The starting design is an 84-residue minibinder whose two helices lie across a row of glycine-rich loops on its target, a DUF4097 domain-containing protein from Sulfobacillus.

Target: MIERLEVSIKRGHIKIRTDPTLQEPLIQSSVPLTQTQHDATLRLESTFRQSLDLEIALPPNVQDVAVNCGLGNTELQDLIIQNGEINVGNGNFHADHIEGHWDINLGHGDLTLGHGRGYFDLNAGLGAIRLHQLNQVTADVNAGLGPVLMEDCQGTFDINAGKGDVNIEALQGQVEVNAGLGKIVLMASRDVKCECHAGLGSITLKDGTYRRAELVTGIGKIDVHAKTASLTAKVESRGDINVEIPTDLTCRIEASTDQGRIISHLDLVEVNNPGPARGHRLVGRIGTGSGGVINLHTRKGDISLSQYPAPVETTAEPANPGSDHIDPRAVILEKLQQGIITVEEAAILLDRLEGDQNQAT

Starting design: GDKESPKWLIKFLKFQLKFFEKVQKQNQKQIKEIEEDIEELEDDDDDDDDDIDELKEILKKLKKPDKELDNILSFLREQIKNLE

Modelled complex:
Amino acid sequence: MIERLEVSIKRGHIKIRTDPTLQEPLIQSSVPLTQTQHDATLRLESTFRQSLDLEIALPPNVQDVAVNCGLGNTELQDLIIQNGEINVGNGNFHADHIEGHWDINLGHGDLTLGHGRGYFDLNAGLGAIRLHQLNQVTADVNAGLGPVLMEDCQGTFDINAGKGDVNIEALQGQVEVNAGLGKIVLMASRDVKCECHAGLGSITLKDGTYRRAELVTGIGKIDVHAKTASLTAKVESRGDINVEIPTDLTCRIEASTDQGRIISHLDLVEVNNPGPARGHRLVGRIGTGSGGVINLHTRKGDISLSQYPAPVETTAEPANPGSDHIDPRAVILEKLQQGIITVEEAAILLDRLEGDQNQAT
Amino acid sequence: GDKESPKWLIKFLKFQLKFFEKVQKQNQKQIKEIEEDIEELEDDDDDDDDDIDELKEILKKLKKPDKELDNILSFLREQIKNLE
């Protein structure tokens, strides 16, 4: 009974899925392969320069999978296994509904992983890493040149990016991000513990709640518009810090700049340095001060502090955010809200969309 | 005017420099392997012209980021030097 699959091809496209009705692996290849079996290991090999299409259906007893592909795409579906190892030299990788301990390495190409669970070591040299709908995941994510995008994930993530933006939306759990060149954005996340380090780039927390946030950049700005009473933000060389917190927060505030100004619109009590709105240091509290400490420091730059009205909790749960069915009206309205288009432009697009939506003409 | 360069930023940029050097080395290795594959196909006679063209397109896609990596490495080395 086969327990391990090994695939080694020089050039081609590989699809692997689990089929619970199978007793043995089912192999479909566009050209002949060398197949060998040693004990419980089935090995498929090709050194042909010709591109091949390889489809593999596995019975559930196969618990270890290794794929080596020189050039071409690899696609995995429904692999609930113990261990997986994927190495692709040049080509895209896409996996959906995979679980276990996975080590996935791409030299050049995009890495997309959805509906995953377990432990992942993800490495992409050149290309994007896109993660979505990961649940109960522990992951190390390493990207050389290209963006990292995460959406609707829950777990513990350690992200290292060389050049490119790191965008994280709707995260639950904790994350550490280290980004050399590019911005780090966390949006609409819930109850997150985060540590974000940027070399030359900005860090933004927008919307959501953070149990604890530690944000450090060498050169660049730090923008926070979120509910957090435990925040450390540091700019080590040059850049501004802007913090907007909801009106229902209590915390202590400690802010300093070596060269610049502090501008506060907070309703502070016990301000120990009268005049810190135009000075180098501000110390005070909002309400009782019992909720935590917001500690801000920049070497060269300004610090801005303000509040926004606390959001009213809604009882309605929205439809699945990030649904594959995209309403074109929602896209247009989002662009308007973001300031990408004007009200006049949005009205024109909506009118055209209503007239053309179903091609009833 | 501080002469205290942030030690953290220098250390962080040096880490990033090593990371980019590793990425470039791996990309250059792939470039070399593809160049060798093209050379073998050209020596092996002719019926594989479409395969050679496809490999040449992949090679172009790898060489563009290699030049960008050179620029990034040069920029990081300059920033580190200026901060030290």

Helix 1 rests W8, F12, F19 and F20 on these loops and the adjoining strands, while helix 2 meets a series of target leucines. At one end, acidic binder residues pair with the target's K10, R11 and R49. All structures and effects on binding here come from computation, not measurement. Each design is made from the best so far, called the baseline, and compared with it.

## Design 1: L41H

What happens when L41H puts a polar ring in place of a leucine on helix 1?

Prediction: Binding is expected to stay about the same. Histidine lies against the target's R49 as leucine does, apparently filling the same role. The baseline keeps L41.

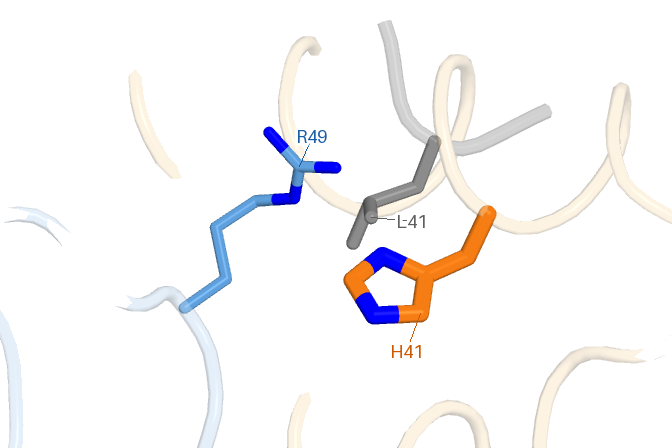
L41H beside target R49, with the old side chain gray, the new one orange and target residues blue. Here and below, any dashes link polar atoms that lie close in one sampled model; the description keeps to bonds found in a majority of the models.

## Design 2: I72W

How does helix 2 respond to the bulkier side chain of I72W?

Prediction: The replacement is expected to hurt and is not kept. Isoleucine touches the target's K163, and tryptophan adds L145 and G162. However, the binder shifts, and its W8 loses target V216, T217 and E236. Fitting the large ring may come at the cost of packing elsewhere.

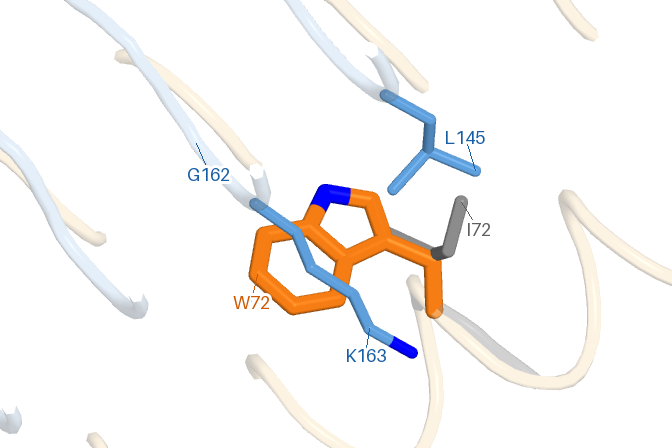
I72W with target L145, G162 and K163, the old binder superimposed on the new pose.

## Design 3: L9R/L13K/F20Q

What if L9R/L13K/F20Q makes three hydrophobic positions on helix 1 charged or polar?

Prediction: Together they are expected to hurt, so the baseline stands. R9 trades leucine's packing on target G199 and G218 for a salt bridge with E236. Q20 trades the ring's contact with target G162 and K163 for a hydrogen bond to the G144 backbone. Position 13 has no stable target contact either way. The polar bonds may not repay the lost packing, though no single replacement can be blamed.

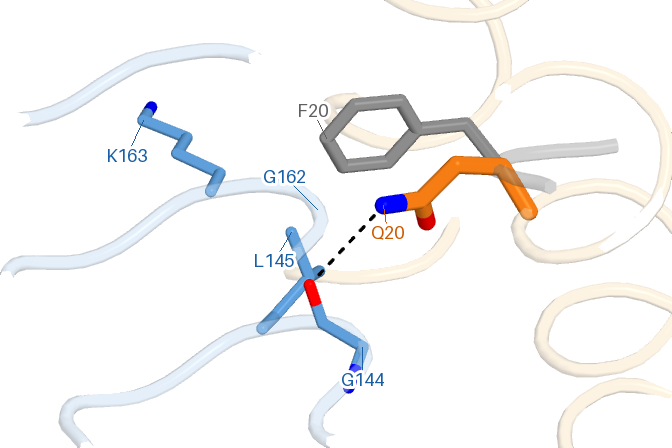
F20Q with target G144, L145, G162 and K163.

## Design 4: Q30N

Does it matter that Q30N shortens an amide side chain on helix 1 by one carbon?

Prediction: It is expected to help, and this design becomes the baseline. Glutamine touches the target's G89 and hydrogen-bonds to its backbone. Asparagine keeps that bond and adds another to target N90, suggesting that the shorter reach positions the amide better for this loop.

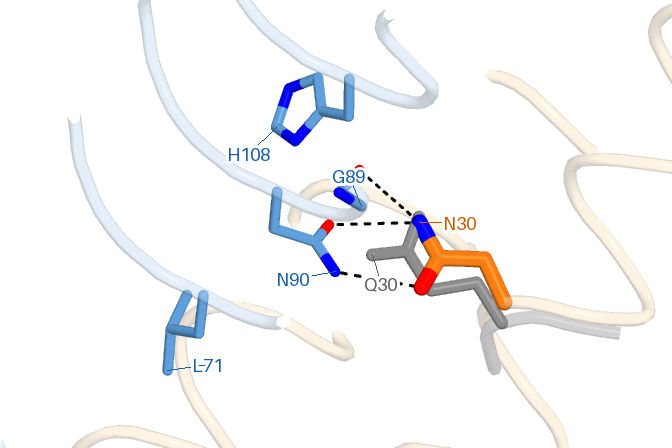
Q30N among target L71, G89, N90 and H108.

## Design 5: L69V

What does the smaller, beta-branched side chain of L69V do on helix 2?

Prediction: Valine is expected to hurt greatly, and L69 stays. Leucine sits against the target's L145, whereas valine only grazes L126 and L145. Among other rearrangements, binder N30 loses its bond to target G89. Valine probably lacks the reach to cover this hydrophobic patch.

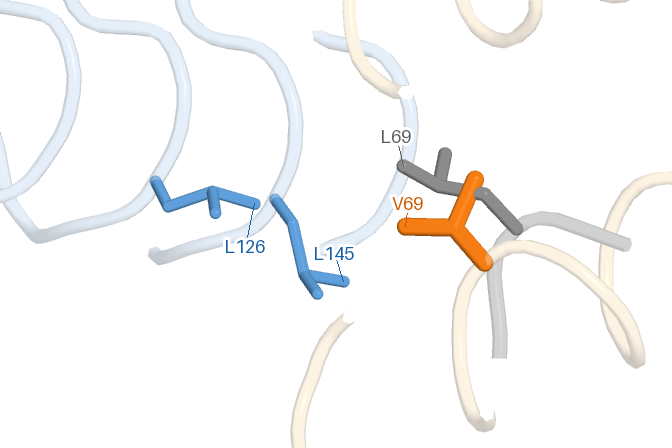
L69V near target L126 and L145.

## Design 6: S5I

What follows when S5I makes a position in the binder's N-terminal loop hydrophobic?

Prediction: This is expected to hurt badly, so serine remains. Serine brushes the target's E236, and isoleucine brushes R299 instead. Such faint contacts do not explain the result, though packing changes elsewhere: binder F12, for example, gains target G180 but loses H197 and A198.

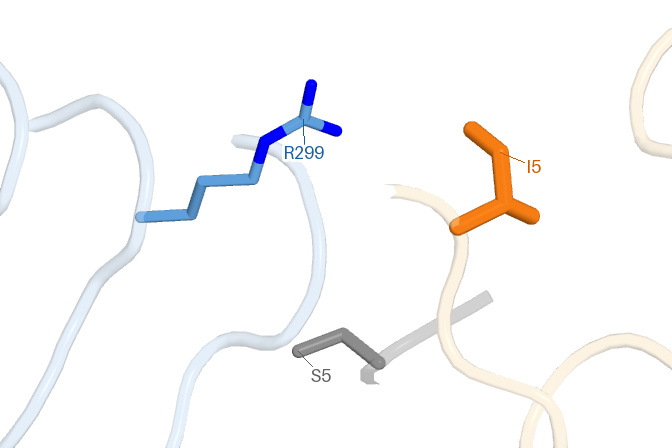
S5I near target R299, the old binder superimposed on the new pose.

## Design 7: E68Q

E68Q removes a charge from helix 2 while keeping nearly the same shape; what is the effect?

Prediction: The replacement is expected to hurt substantially and is dropped. Glutamate forms a salt bridge with the target's K163, while glutamine merely skims L145. Binder N30 also loses its bond to target G89. The charge pair likely helps hold helix 2 in place.

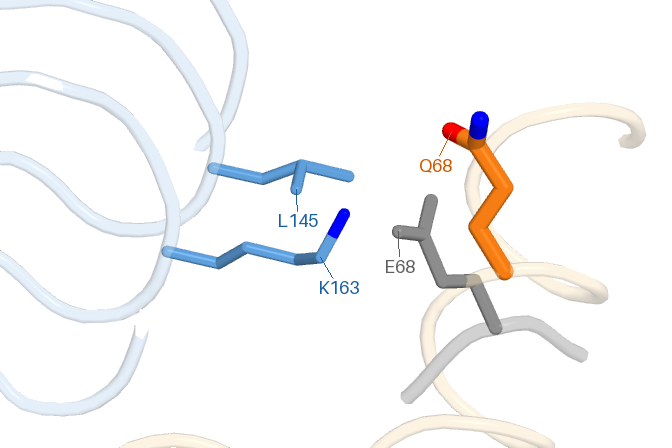
E68Q with target L145 and K163.

## Design 8: F19Y

How much difference does the added hydroxyl of F19Y make on helix 1?

Prediction: It is expected to hurt a great deal, and F19 is retained. Tyrosine keeps phenylalanine's contacts with target N142, A143, G144 and G162, and adds hydrogen bonds to the A143 and G144 backbone. These contacts do not account for the loss. Possibly, stripping water from the hydroxyl costs more than the bonds return.

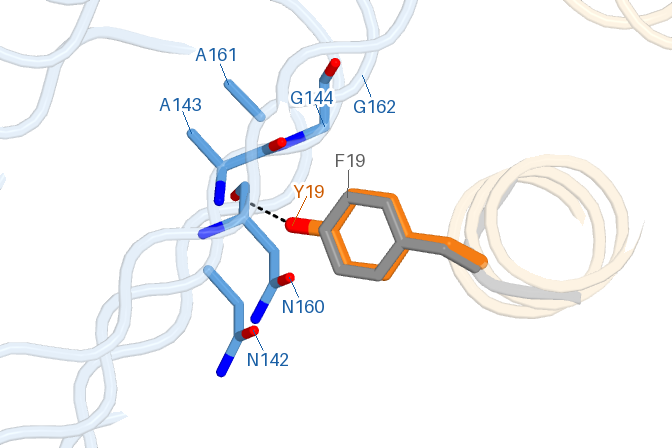
F19Y with target N142, A143, G144 and G162, the old binder superimposed on the new pose.

## Design 9: L62M

What comes of L62M, which exchanges one hydrophobic side chain for another on helix 2?

Prediction: Methionine is expected to hurt markedly, so leucine stays. L62 rests on the target's H108, but M62 only lightly meets H108 and N90, and binder N30 loses both its hydrogen bonds. The branched leucine may seat this region more firmly than flexible methionine can.

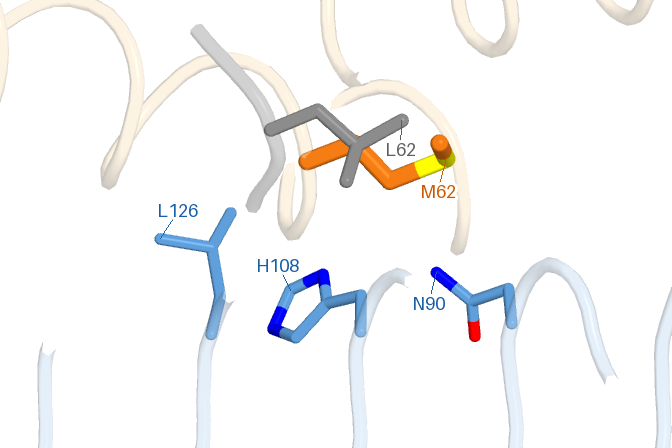
L62M near target N90, H108 and L126.

## Design 10: Q16L/F20Y/K61F

How does Q16L/F20Y/K61F fare, with two replacements on helix 1 and one on helix 2?

Prediction: The set is expected to hurt severely and is discarded. In the baseline, Q16 touches target G180, F20 covers L145, G162 and K163, and K61 leans on H108. The variant cannot be placed reliably on the target, so its contacts, and the replacement responsible, are unknown.

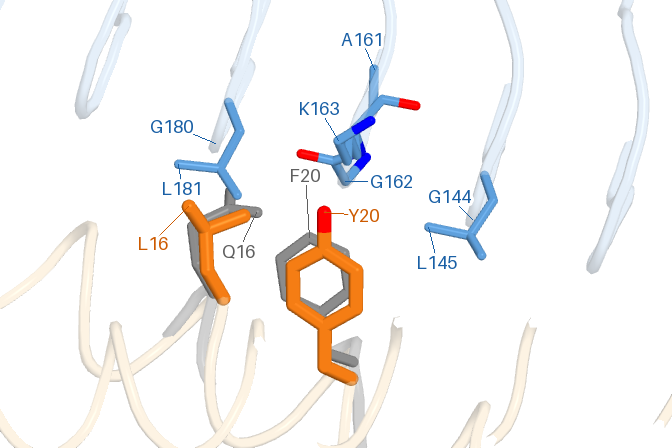
F20Y and Q16L near target L145, G162, K163 and G180, the variant overlaid on the baseline's pose.

## Design 11: S5H/L9K/L55A

What about S5H/L9K/L55A, which spans the N-terminal loop and both helices?

Prediction: These replacements are expected to hurt heavily, and none is kept. Beforehand, L9 lies on target G218, while S5 and L55 just reach target E236 and L71, respectively. No trustworthy pose emerges afterward. A positive charge at position 9 may be unwelcome, as in design 3, but neither design isolates it.

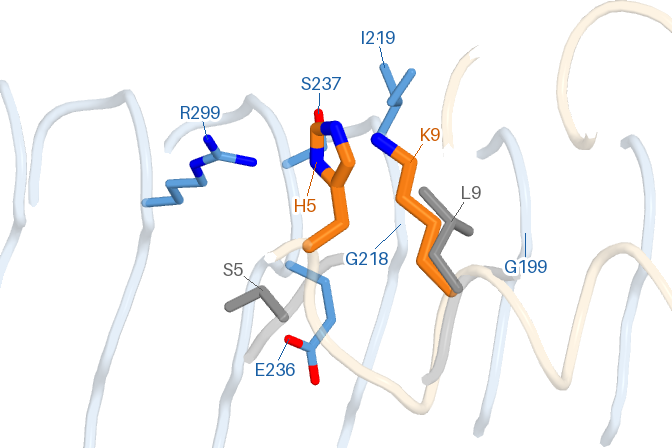
L9K and S5H near target G199, G218, E236 and R299, the variant overlaid on the baseline's pose.

## Design 12: L41V

What happens when L41V trims a leucine on helix 1?

Prediction: Valine is expected to help, and it joins N30 in the baseline. It contacts the target's R49, just as leucine and histidine do, so the contacts leave its advantage unexplained.

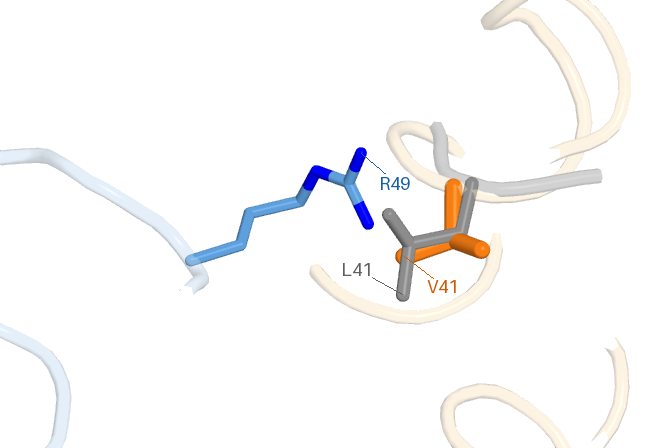
L41V beside target R49.

## Design 13: K11S/Q16F/N82D

What results from K11S/Q16F/N82D, which adds a ring to helix 1 and makes the binder more negative?

Prediction: The combination is expected to help, and all three enter the baseline. Where Q16 touches only the target's G180, F16 spreads over A161, G162, N178, A179 and G180. Positions 11 and 82 have no lasting target contact before or after. A flat ring on exposed backbone is a plausible source of the gain, although F16 is not tested alone.

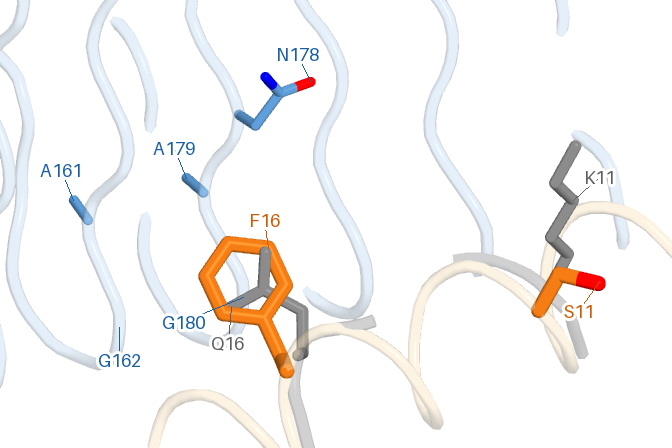
Q16F and K11S with target A161, G162, N178, A179 and G180.

## Design 14: K56Q

Does K56Q, which takes a positive charge off helix 2, change anything?

Prediction: Its expected effect is about neutral, and K56 remains. Neither side chain steadily engages the target, which probably explains the indifference.

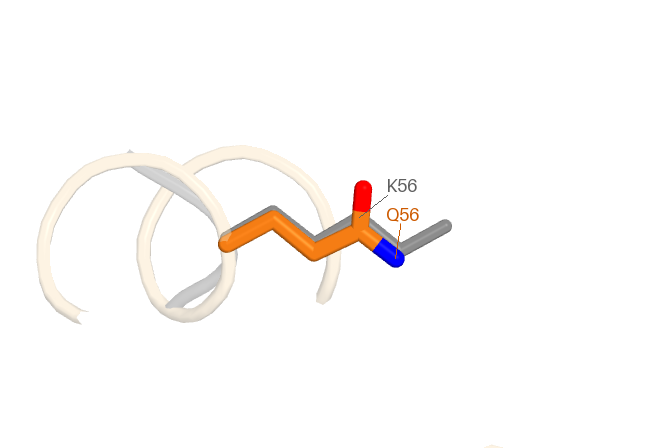
K56Q, with no target residue near enough to show.

## Design 15: L9F/K63E/K67Q

Where does L9F/K63E/K67Q lead, adding a ring to helix 1 and removing two lysines from helix 2?

Prediction: Little change is expected, so the baseline holds. F9 keeps leucine's contacts with target G199 and G218 and adds I219 and S237, while positions 63 and 67 stay out of steady contact. Binder N30 loses its bond to target G89, which may offset the extra packing.

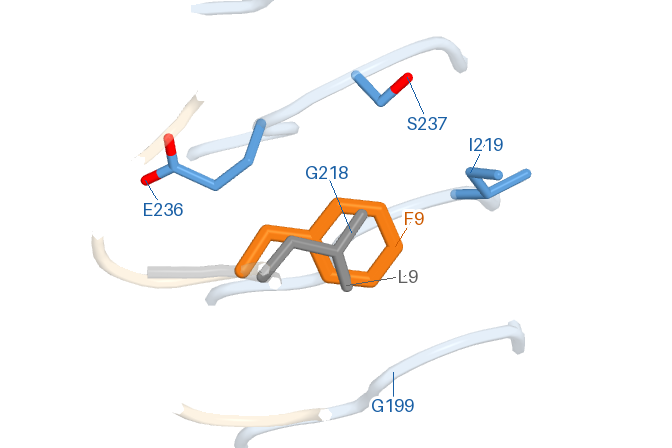
L9F with target G199, G218, I219, E236 and S237.

## Design 16: F12M/N30Y/D51E

How does F12M/N30Y/D51E play out, removing one ring and adding another on helix 1 while lengthening an acid on helix 2?

Prediction: The trio is expected to hurt sharply and is rejected. M12 touches the same target residues as F12, namely N178, A179, H197, A198 and G199, but without a flat face. Y30 gives up asparagine's hydrogen bonds to target G89 and N90, resting against them and bonding to the G70 backbone instead. E51 moves the salt bridge from target R11 to R49. Any of these could contribute.

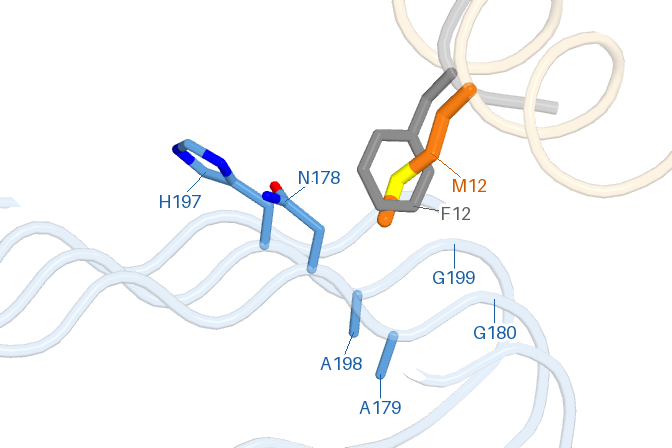
F12M with target N178, A179, G180, H197, A198 and G199.

## What this target wants

The best overall is design 13, which carries K11S/Q16F/Q30N/L41V/N82D. It is predicted to bind far better than the start, with a confidently modelled interface.

Final design: GDKESPKWLISFLKFFLKFFEKVQKQNQKNIKEIEEDIEEVEDDDDDDDDDIDELKEILKKLKKPDKELDNILSFLREQIKDLE

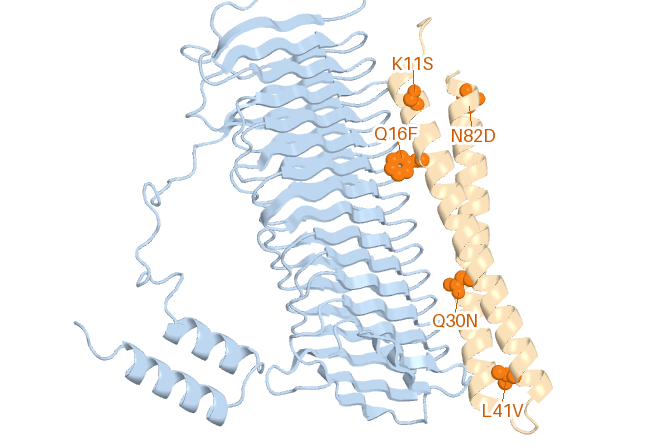
The whole final complex, with the target pale blue, the binder pale orange and side chains that differ from the start as orange spheres.

The predictions favor an aromatic stripe on helix 1, formed by W8, F12, F16, F19 and F20, lying where the target's glycines and alanines leave its backbone exposed. Position 9 appears to accept leucine or phenylalanine. Farther along, they favor a short amide at 30, bonded to target G89 and N90, and valine at 41.

On helix 2, they favor leucines at 62 and 69 against target H108 and L145, and a negative charge at 68 opposite K163. Binder acids D37, E40, D51 and E54 complement the target's K10, R49 and R11 in the model, though none is tested alone.

The replacements predicted to hurt on their own, and so best avoided, are isoleucine at 5, tyrosine at 19, methionine at 62, glutamine at 68, valine at 69 and tryptophan at 72. Less certainly, the predictions also disfavor making the hydrophobic face of helix 1 polar, even when that adds a hydrogen bond or salt bridge.